Redesigning an antibody against an RNA recognition motif

The target is an RNA recognition motif from Candidatus Kentron sp. SD: MKKLRVTGFPPIVSKDEIIRVFGNYGTIKEVKKAFGAGIAYVYMTYDYQASKAVKELNGTKILLINFPSFKSSGGTFYFFLYTPSRTME

The starting binder is an antibody Fv: VH: EVQLVESGGGLIQPGGSLRLSCSASEFTFSDAYMTWVRQAPGKGLEWVSIISKEGLTVYADSVKGRFSISRDDSRNTLYLQMNSLRAEDTAVYYCARLEYDDEGGYFTNTIVIWGQGTMVTVSS VL: QSALTQPPSASGSPGQSVTISCTGTRSNIGDSDYLSWYQQHPGKAPKLIISEVSKRPSGVPARFSGSKSGNRASLTVSGLQTEDEADYYCSSIDESRDTMVFGTGTKVTVL

Co-folded model of the target and the binder:
Amino acid sequence: MKKLRVTGFPPIVSKDEIIRVFGNYGTIKEVKKAFGAGIAYVYMTYDYQASKAVKELNGTKILLINFPSFKSSGGTFYFFLYTPSRTME
Amino acid sequence: EVQLVESGGGLIQPGGSLRLSCSASEFTFSDAYMTWVRQAPGKGLEWVSIISKEGLTVYADSVKGRFSISRDDSRNTLYLQMNSLRAEDTAVYYCARLEYDDEGGYFTNTIVIWGQGTMVTVSS
Amino acid sequence: QSALTQPPSASGSPGQSVTISCTGTRSNIGDSDYLSWYQQHPGKAPKLIISEVSKRPSGVPARFSGSKSGNRASLTVSGLQTEDEADYYCSSIDESRDTMVFGTGTKVTVL
């Protein structure tokens, strides 16, 4: 199991929307999201899936219109992903 | 014992502006996630706004575009700038701290420390 | 607006149990683990008594307990005491909007 620290997203981006995005890269065990802080931890079951997510998502431009909680305006943001170098998991 | 003290409330006419301050002590303010909650006389609690330790802000729909939350970590102080005040903004305003530990990835998203409140009255 | 619904009042005699409901939607209660309860005595600031549906912070008496089923949460005060006379508010995060919401409040009277 691999923990990703995810930042850069507007706080209005929901936990379900984060699950949907990271689910494209593998199996998600859990997402913990801080209310109003633009910070989440995504726990992926397999390390190689987390590494793929980092490689493909980190610093990439994301369109807000692709999110159900947004209607139009054309907003964008970037996910910034960090894998903690040591965990007790 | 007293960790959050609000000030700056008072009587103001509709359309006016006030700035509330909240002085923090007994904890590391720069690591804290802070919020404002208000309570109209005889009514329930209503969330107003939140600011992260990095300065990200979210507002309730009822105050968007009129209220601005900010912080000064060097002074251990949280602010709420209230513009275009309406009668409906009459309330006790509470400064409050959320329970967040982002290094451990632990977020309860609950308010663990409340101030005693400052009264804002918007009346002609 | 998107307030969680609570009964306006509840009452019981000393030693009895009182249960307060908090009803919302799937997005703010059903799918959320961030439900909390606050106690407020007259003229005082609120105080956290339950976090994460059922967890008691240190110093909160064991007679306070919380639970959730579907879109409805409950706070139970067993062994009711006179100091439990207060207003009680539930609160949660609306997972679809990422906003904090409070319940309408319940005044508990000890008879």

Heavy-chain residues carry the prefix H:, light-chain residues L:, and target residues none. Numbering runs sequentially along each chain. All structures and binding outcomes here are computed, and none has been measured.

The site centres on a target loop running from A34 to G38, with P11 and I12 nearby. Neighbouring strands supply the basic K3, R5, K32 and K33 and the aromatic Y41 and Y43. Each design modifies the best one so far, called the baseline.

At the start, H:N109 packs against F35 and hydrogen-bonds to the backbone of K33 and F35. H:L98 has no stable contact, and L:S96 grazes S14 and S69. Would the antibody bind better or worse after H:L98F, H:N109Q and L:S96N?

Prediction: Better, and this becomes the baseline. H:F98 reaches F35, H:Q109 packs against A34 and F35 while keeping the F35 backbone bond, and L:N96 hydrogen-bonds to D16. Fuller packing around the loop may help, though no substitution can take sole credit.

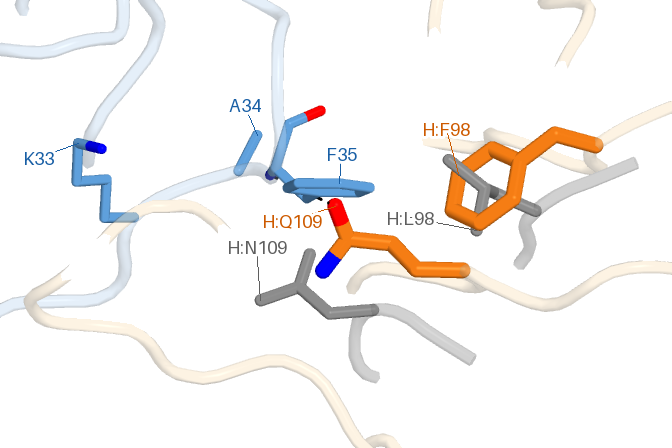
H:N109Q and H:L98F beside K33, A34 and F35, with old side chains gray, new ones orange and target residues blue. Only one of the repeated predictions is pictured each time, with dashes for its possible hydrogen bonds; some don't hold up in repeat predictions, and the text doesn't count them.

H:Y33 rests on A37, while H:T57 and H:D101 make no lasting contact. Do H:Y33F, H:T57I and H:D101Q damage the interface?

Prediction: No, they likely benefit binding, and all three are carried forward. H:F33 still rests on A37 and the other two remain unengaged, so the contacts do not explain the gain.

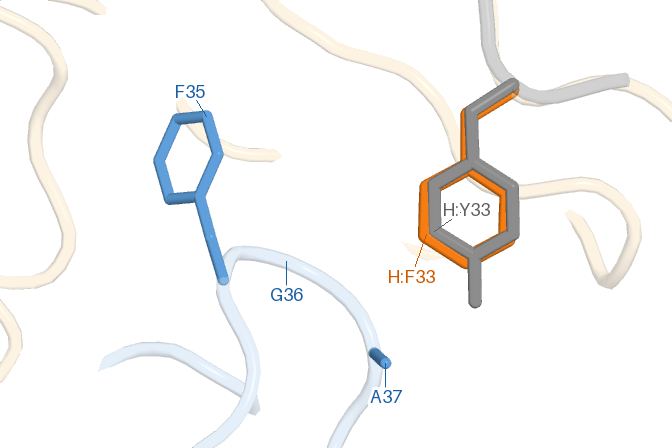
H:Y33F beside target F35, G36 and A37.

H:F98 touches F35, and H:Q109 meets A34 and bonds to the F35 backbone. L:D98 packs against P11 and F35, forms a salt bridge with K33 and bonds to the G36 backbone. Do H:F98L, H:Q109L and L:D98Q favour or disfavour binding?

Prediction: They disfavour it, so the baseline stands. H:L98 loses contact, H:L109 touches F35 without bonding, and L:Q98 offers only a hydrogen bond to K33. Losing both a charge pair and backbone bonds is a plausible cause.

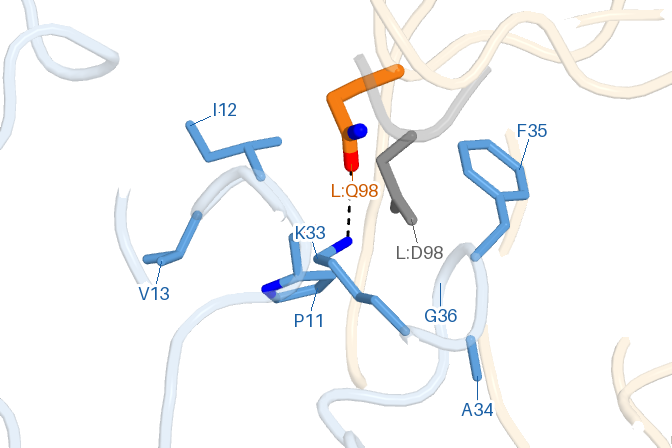
L:D98Q among target P11, K33, F35 and G36.

H:F107 lies across K32, K33, A34 and Y41, while H:Q109 holds the F35 backbone and L:D98 pairs with K33. Is a design with H:F107H, H:Q109W and L:D98N expected to keep, gain or lose binding?

Prediction: Likely to lose a great deal. The complex cannot be modelled reliably, leaving the new contacts unknown. A more polar ring, a bulky tryptophan and a missing charge could each contribute.

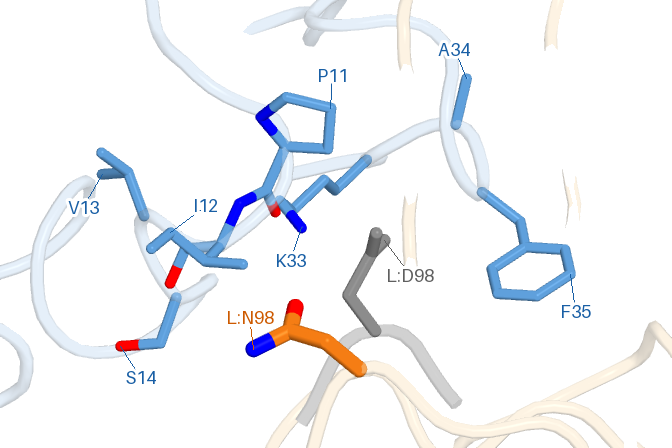
L:D98N near target P11, K33 and F35, with the variant laid onto the earlier design's pose.

L:N96 lies against K15 and D16, hydrogen-bonding to their backbone and to the D16 side chain. Should we expect L:N96D to leave binding intact, or change it?

Prediction: Leave it about intact, and the baseline keeps asparagine. The aspartate gives up those bonds and sits near the similarly charged D16, which suggests that this patch contributes little.

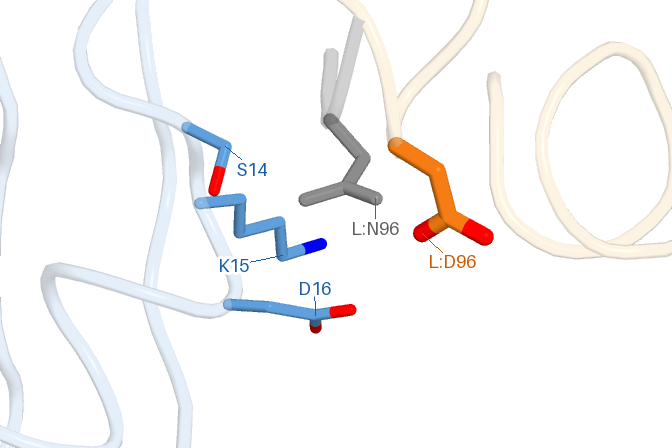
L:N96D beside target S14, K15 and D16.

H:G105 only brushes K32, Y41 and Y43. Does H:G105Y improve affinity?

Prediction: No, computed affinity drops. H:Y105 bonds to Y43 through its backbone, and contacts appear elsewhere with I39, K15 and K33. These gains do not explain the loss, but the binder's loop may need glycine's flexibility or small size.

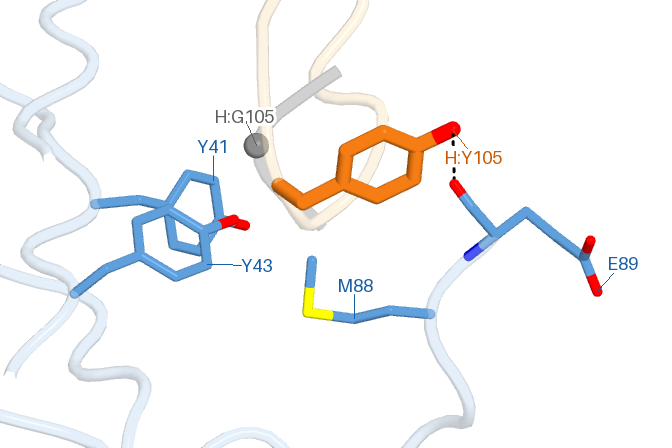
H:G105Y near target Y41, Y43, M88 and E89.

H:L56 touches P11 and A37, while H:F98 and L:I93 both meet F35. Would binding be better or worse after H:L56H, H:F98M and L:I93M?

Prediction: Worse, apparently. All three replacements keep their partners, but L:E95 loses a salt bridge to K15 and approaches the acidic D16, while L:D98 leaves P11. The cost may therefore be indirect.

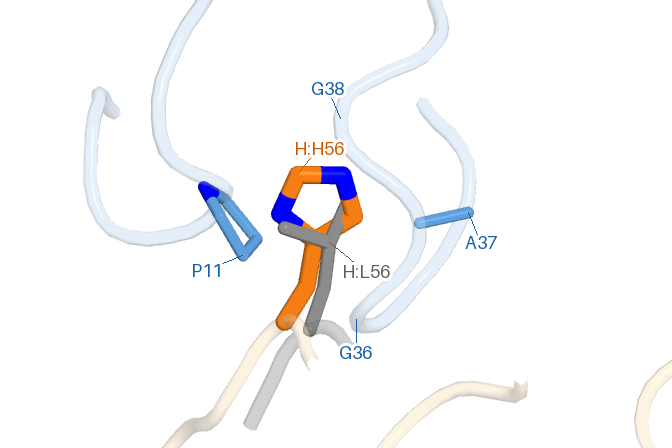
H:L56H beside target P11, G36, A37 and G38.

H:F107 covers K32 to A34 and Y41, H:Q109 bonds to the F35 backbone, and L:N96 engages K15 and D16. Do H:F107D, H:Q109E and L:N96S damage the interface?

Prediction: Yes, binding likely suffers badly, and no dependable bound structure emerges. Acids might seem suited to nearby lysines, but aspartate probably cannot replace the ring's broad packing, and glutamate lacks glutamine's hydrogen-bond donor.

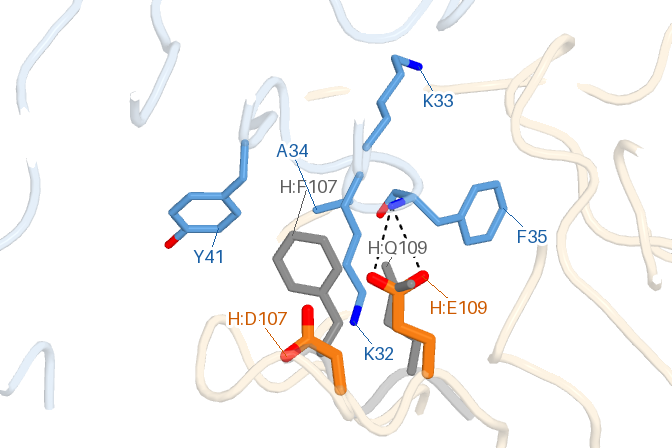
H:F107D and H:Q109E with target K32 to F35 and Y41.

H:F33 sits on A37 and H:F98 on F35, while L:D98 pairs with K33 and contacts P11, F35 and G36. Do H:F33W, H:F98Y and L:D98N favour or disfavour binding?

Prediction: They disfavour it. H:W33 adds contact with G36, but H:Y98 hardly reaches F35. L:N98 turns to I12 and holds K33 with a neutral hydrogen bond, which may be a poor exchange for the salt bridge.

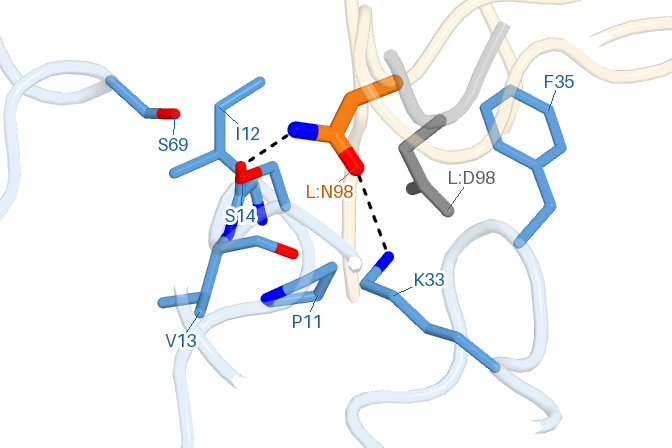
L:D98N among target P11, I12, K33 and F35.

H:Q109 bonds to the F35 backbone, L:N96 bonds to K15 and D16, and L:T99 skims F35. Is a design with H:Q109I, L:N96S and L:T99I expected to keep, gain or lose binding?

Prediction: Likely to lose binding. H:I109 packs against A34 and F35 without the bond, L:S96 disengages, and L:I99 remains marginal. Since L:N96D shed its bonds harmlessly, the lost H:Q109 bond is the likelier cause.

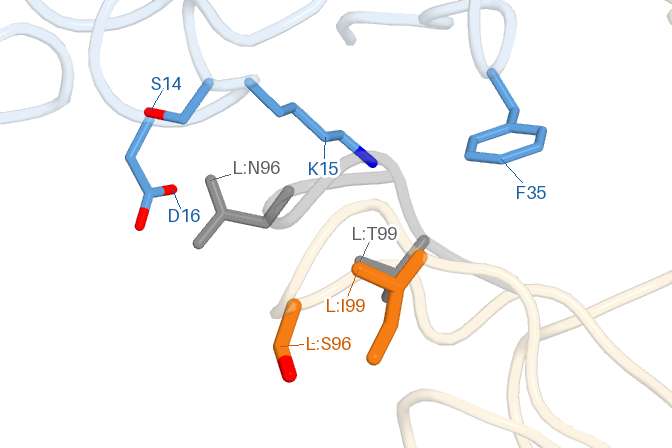
L:N96S and L:T99I near target S14, K15, D16 and F35.

H:G105 lightly touches K32, Y41 and Y43, H:F107 spans K32 to A34 and Y41, and L:N96 meets K15 and D16. Should H:G105L, H:F107N and L:N96L leave binding intact, or change it?

Prediction: Change it, much for the worse. The modelled placement is too uncertain to read contacts from. Removing the aromatic ring while crowding a glycine position may unsettle this heavy-chain loop.

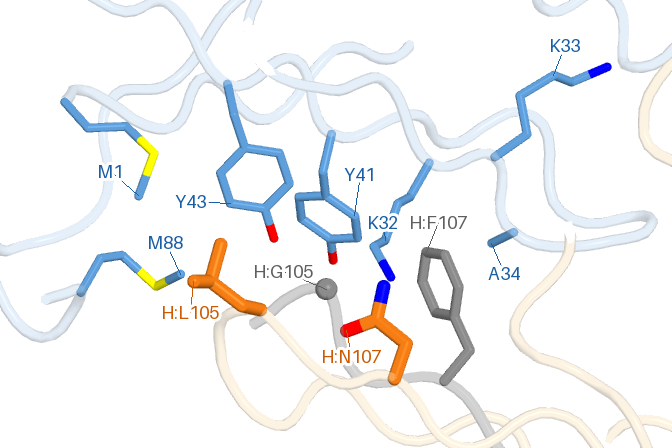
H:F107N and H:G105L with target K32, K33, A34, Y41 and Y43.

H:D102 packs against Y41 and hydrogen-bonds to it, H:F107 covers K32 to A34 and Y41, and L:D98 pairs with K33. Do H:D102F, H:F107L and L:D98S improve affinity?

Prediction: No, expected affinity drops. H:F102 touches Y41 without bonding, H:L107 reaches only K32, and L:S98 leaves K33 for the backbone of P11 and I12. Reduced packing and the missing salt bridge may both matter.

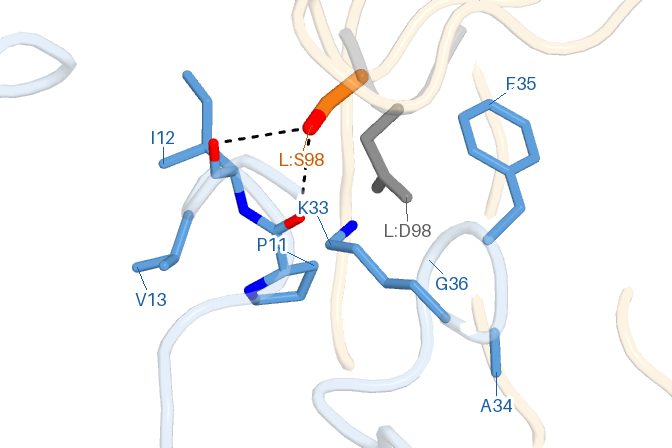
L:D98S among target P11, I12, K33 and F35.

H:F98 leans on F35. Would the antibody bind better or worse after H:F98L alone, which restores the starting residue?

Prediction: Neither, it should be similar, and the baseline keeps phenylalanine. Leucine lets go of F35, while H:F107 picks up I39 and L:Y34 bonds to the K33 backbone. The ring seems dispensable, which points indirectly to H:N109Q as a source of the first design's gain.

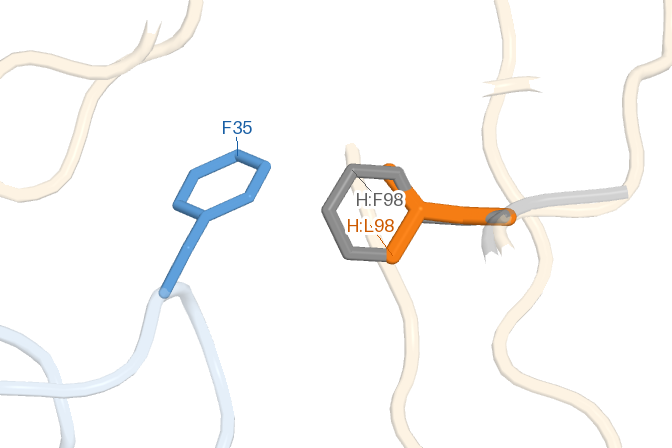
H:F98L beside target F35.

H:L56 touches P11 and A37, H:D102 bonds to Y41, and L:I93 meets F35. Do H:L56D, H:D102Y and L:I93L damage the interface?

Prediction: Yes, binding likely suffers greatly. H:Y102 bonds to K3 and Y43 and L:L93 keeps F35, but H:D56 and H:Y100 lose A37, H:V58 loses P11, and H:G104 loses its backbone bond to K3. Adding an acid beside nonpolar P11 while removing one near basic residues may mismatch both surfaces.

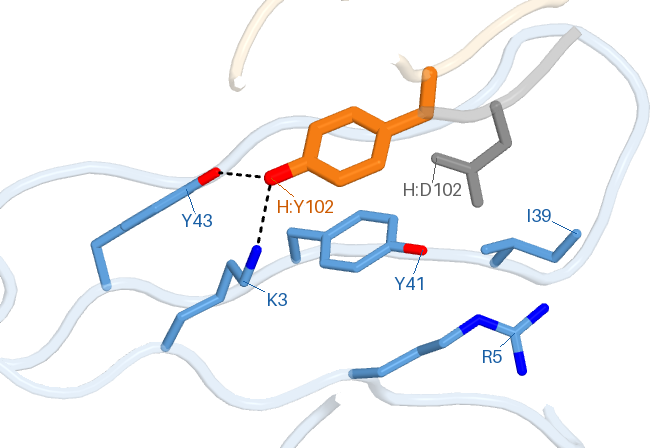
H:D102Y near target K3, R5, Y41 and Y43.

H:S52 grazes G36, H:Y100 rests on A34 and A37, and H:F107 covers K32 to A34 and Y41. Do H:S52K, H:Y100W and H:F107W favour or disfavour binding?

Prediction: They strongly disfavour it. H:K52 only skims A37 and I39, H:W100 loses A37, and H:W107 loses K33 and A34. H:L56 and H:V58 also leave P11, suggesting that the larger side chains shift the whole fit.

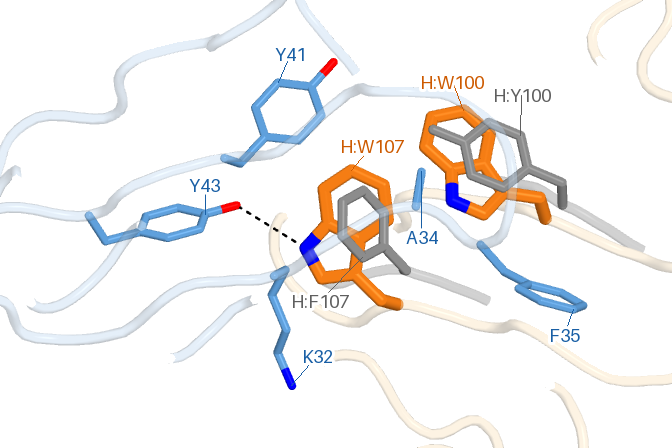
H:F107W and H:Y100W near target K32, A34 and Y41, with the old binder laid onto the new pose.

H:V58 packs against P11. Is the H:V58L design expected to keep, gain or lose binding?

Prediction: Likely to gain binding, and it becomes the baseline. Leucine keeps P11 and extends to I12, F35 and G36, probably filling a nonpolar gap that valine cannot span. That appears to outweigh the loss of L:N96's backbone bonds and H:L56's contact with A37.

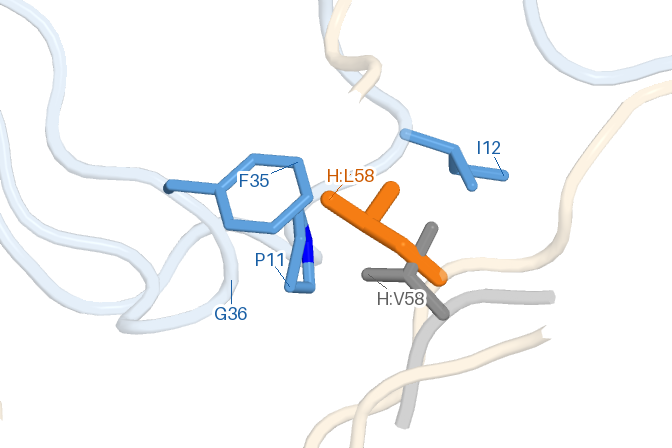
H:V58L among target P11, I12, F35 and G36.

This is the best design overall, predicted to bind far better than the start, with a confidently modelled interface. It carries H:Y33F, H:T57I, H:V58L, H:L98F, H:D101Q, H:N109Q and L:S96N.

Its sequence is: VH: EVQLVESGGGLIQPGGSLRLSCSASEFTFSDAFMTWVRQAPGKGLEWVSIISKEGLILYADSVKGRFSISRDDSRNTLYLQMNSLRAEDTAVYYCARFEYQDEGGYFTQTIVIWGQGTMVTVSS VL: QSALTQPPSASGSPGQSVTISCTGTRSNIGDSDYLSWYQQHPGKAPKLIISEVSKRPSGVPARFSGSKSGNRASLTVSGLQTEDEADYYCSSIDENRDTMVFGTGTKVTVL

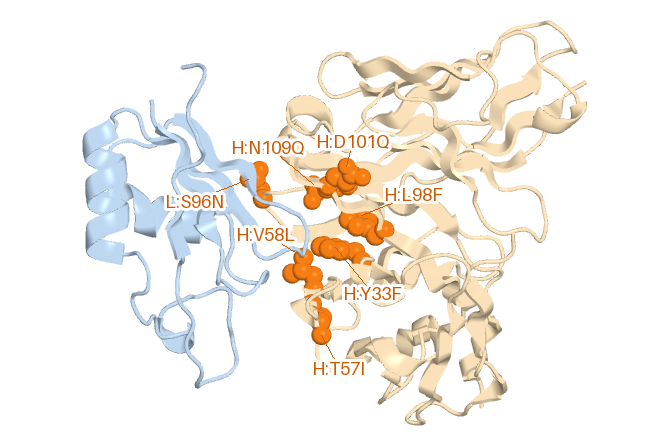
The final complex, with the target pale blue, the binder pale orange and side chains that differ from the start as orange spheres.

The predictions favour a fitted, nonpolar surround for F35 and its loop. H:W47, H:I50, H:L58, H:F98, L:I93 and L:M100 enclose F35, although leucine serves about as well at H:98. H:L56 covers P11, and H:F33 and H:Y100 cover A37. Leucine at H:58 is the only gain isolated to one substitution.

Around that core, they favour phenylalanine at H:107, glutamine at H:109 bonding to the F35 backbone, and aspartates at L:98 and H:102 facing K33 and R5. Every design that replaced one of these fared worse, though always with other substitutions alongside. Glycine is preferred to tyrosine at H:105, while L:96 looks more tolerant. The predictions argue against removing those charge pairs, putting polar residues at H:107 or H:56, and adding bulk where the fit is already close.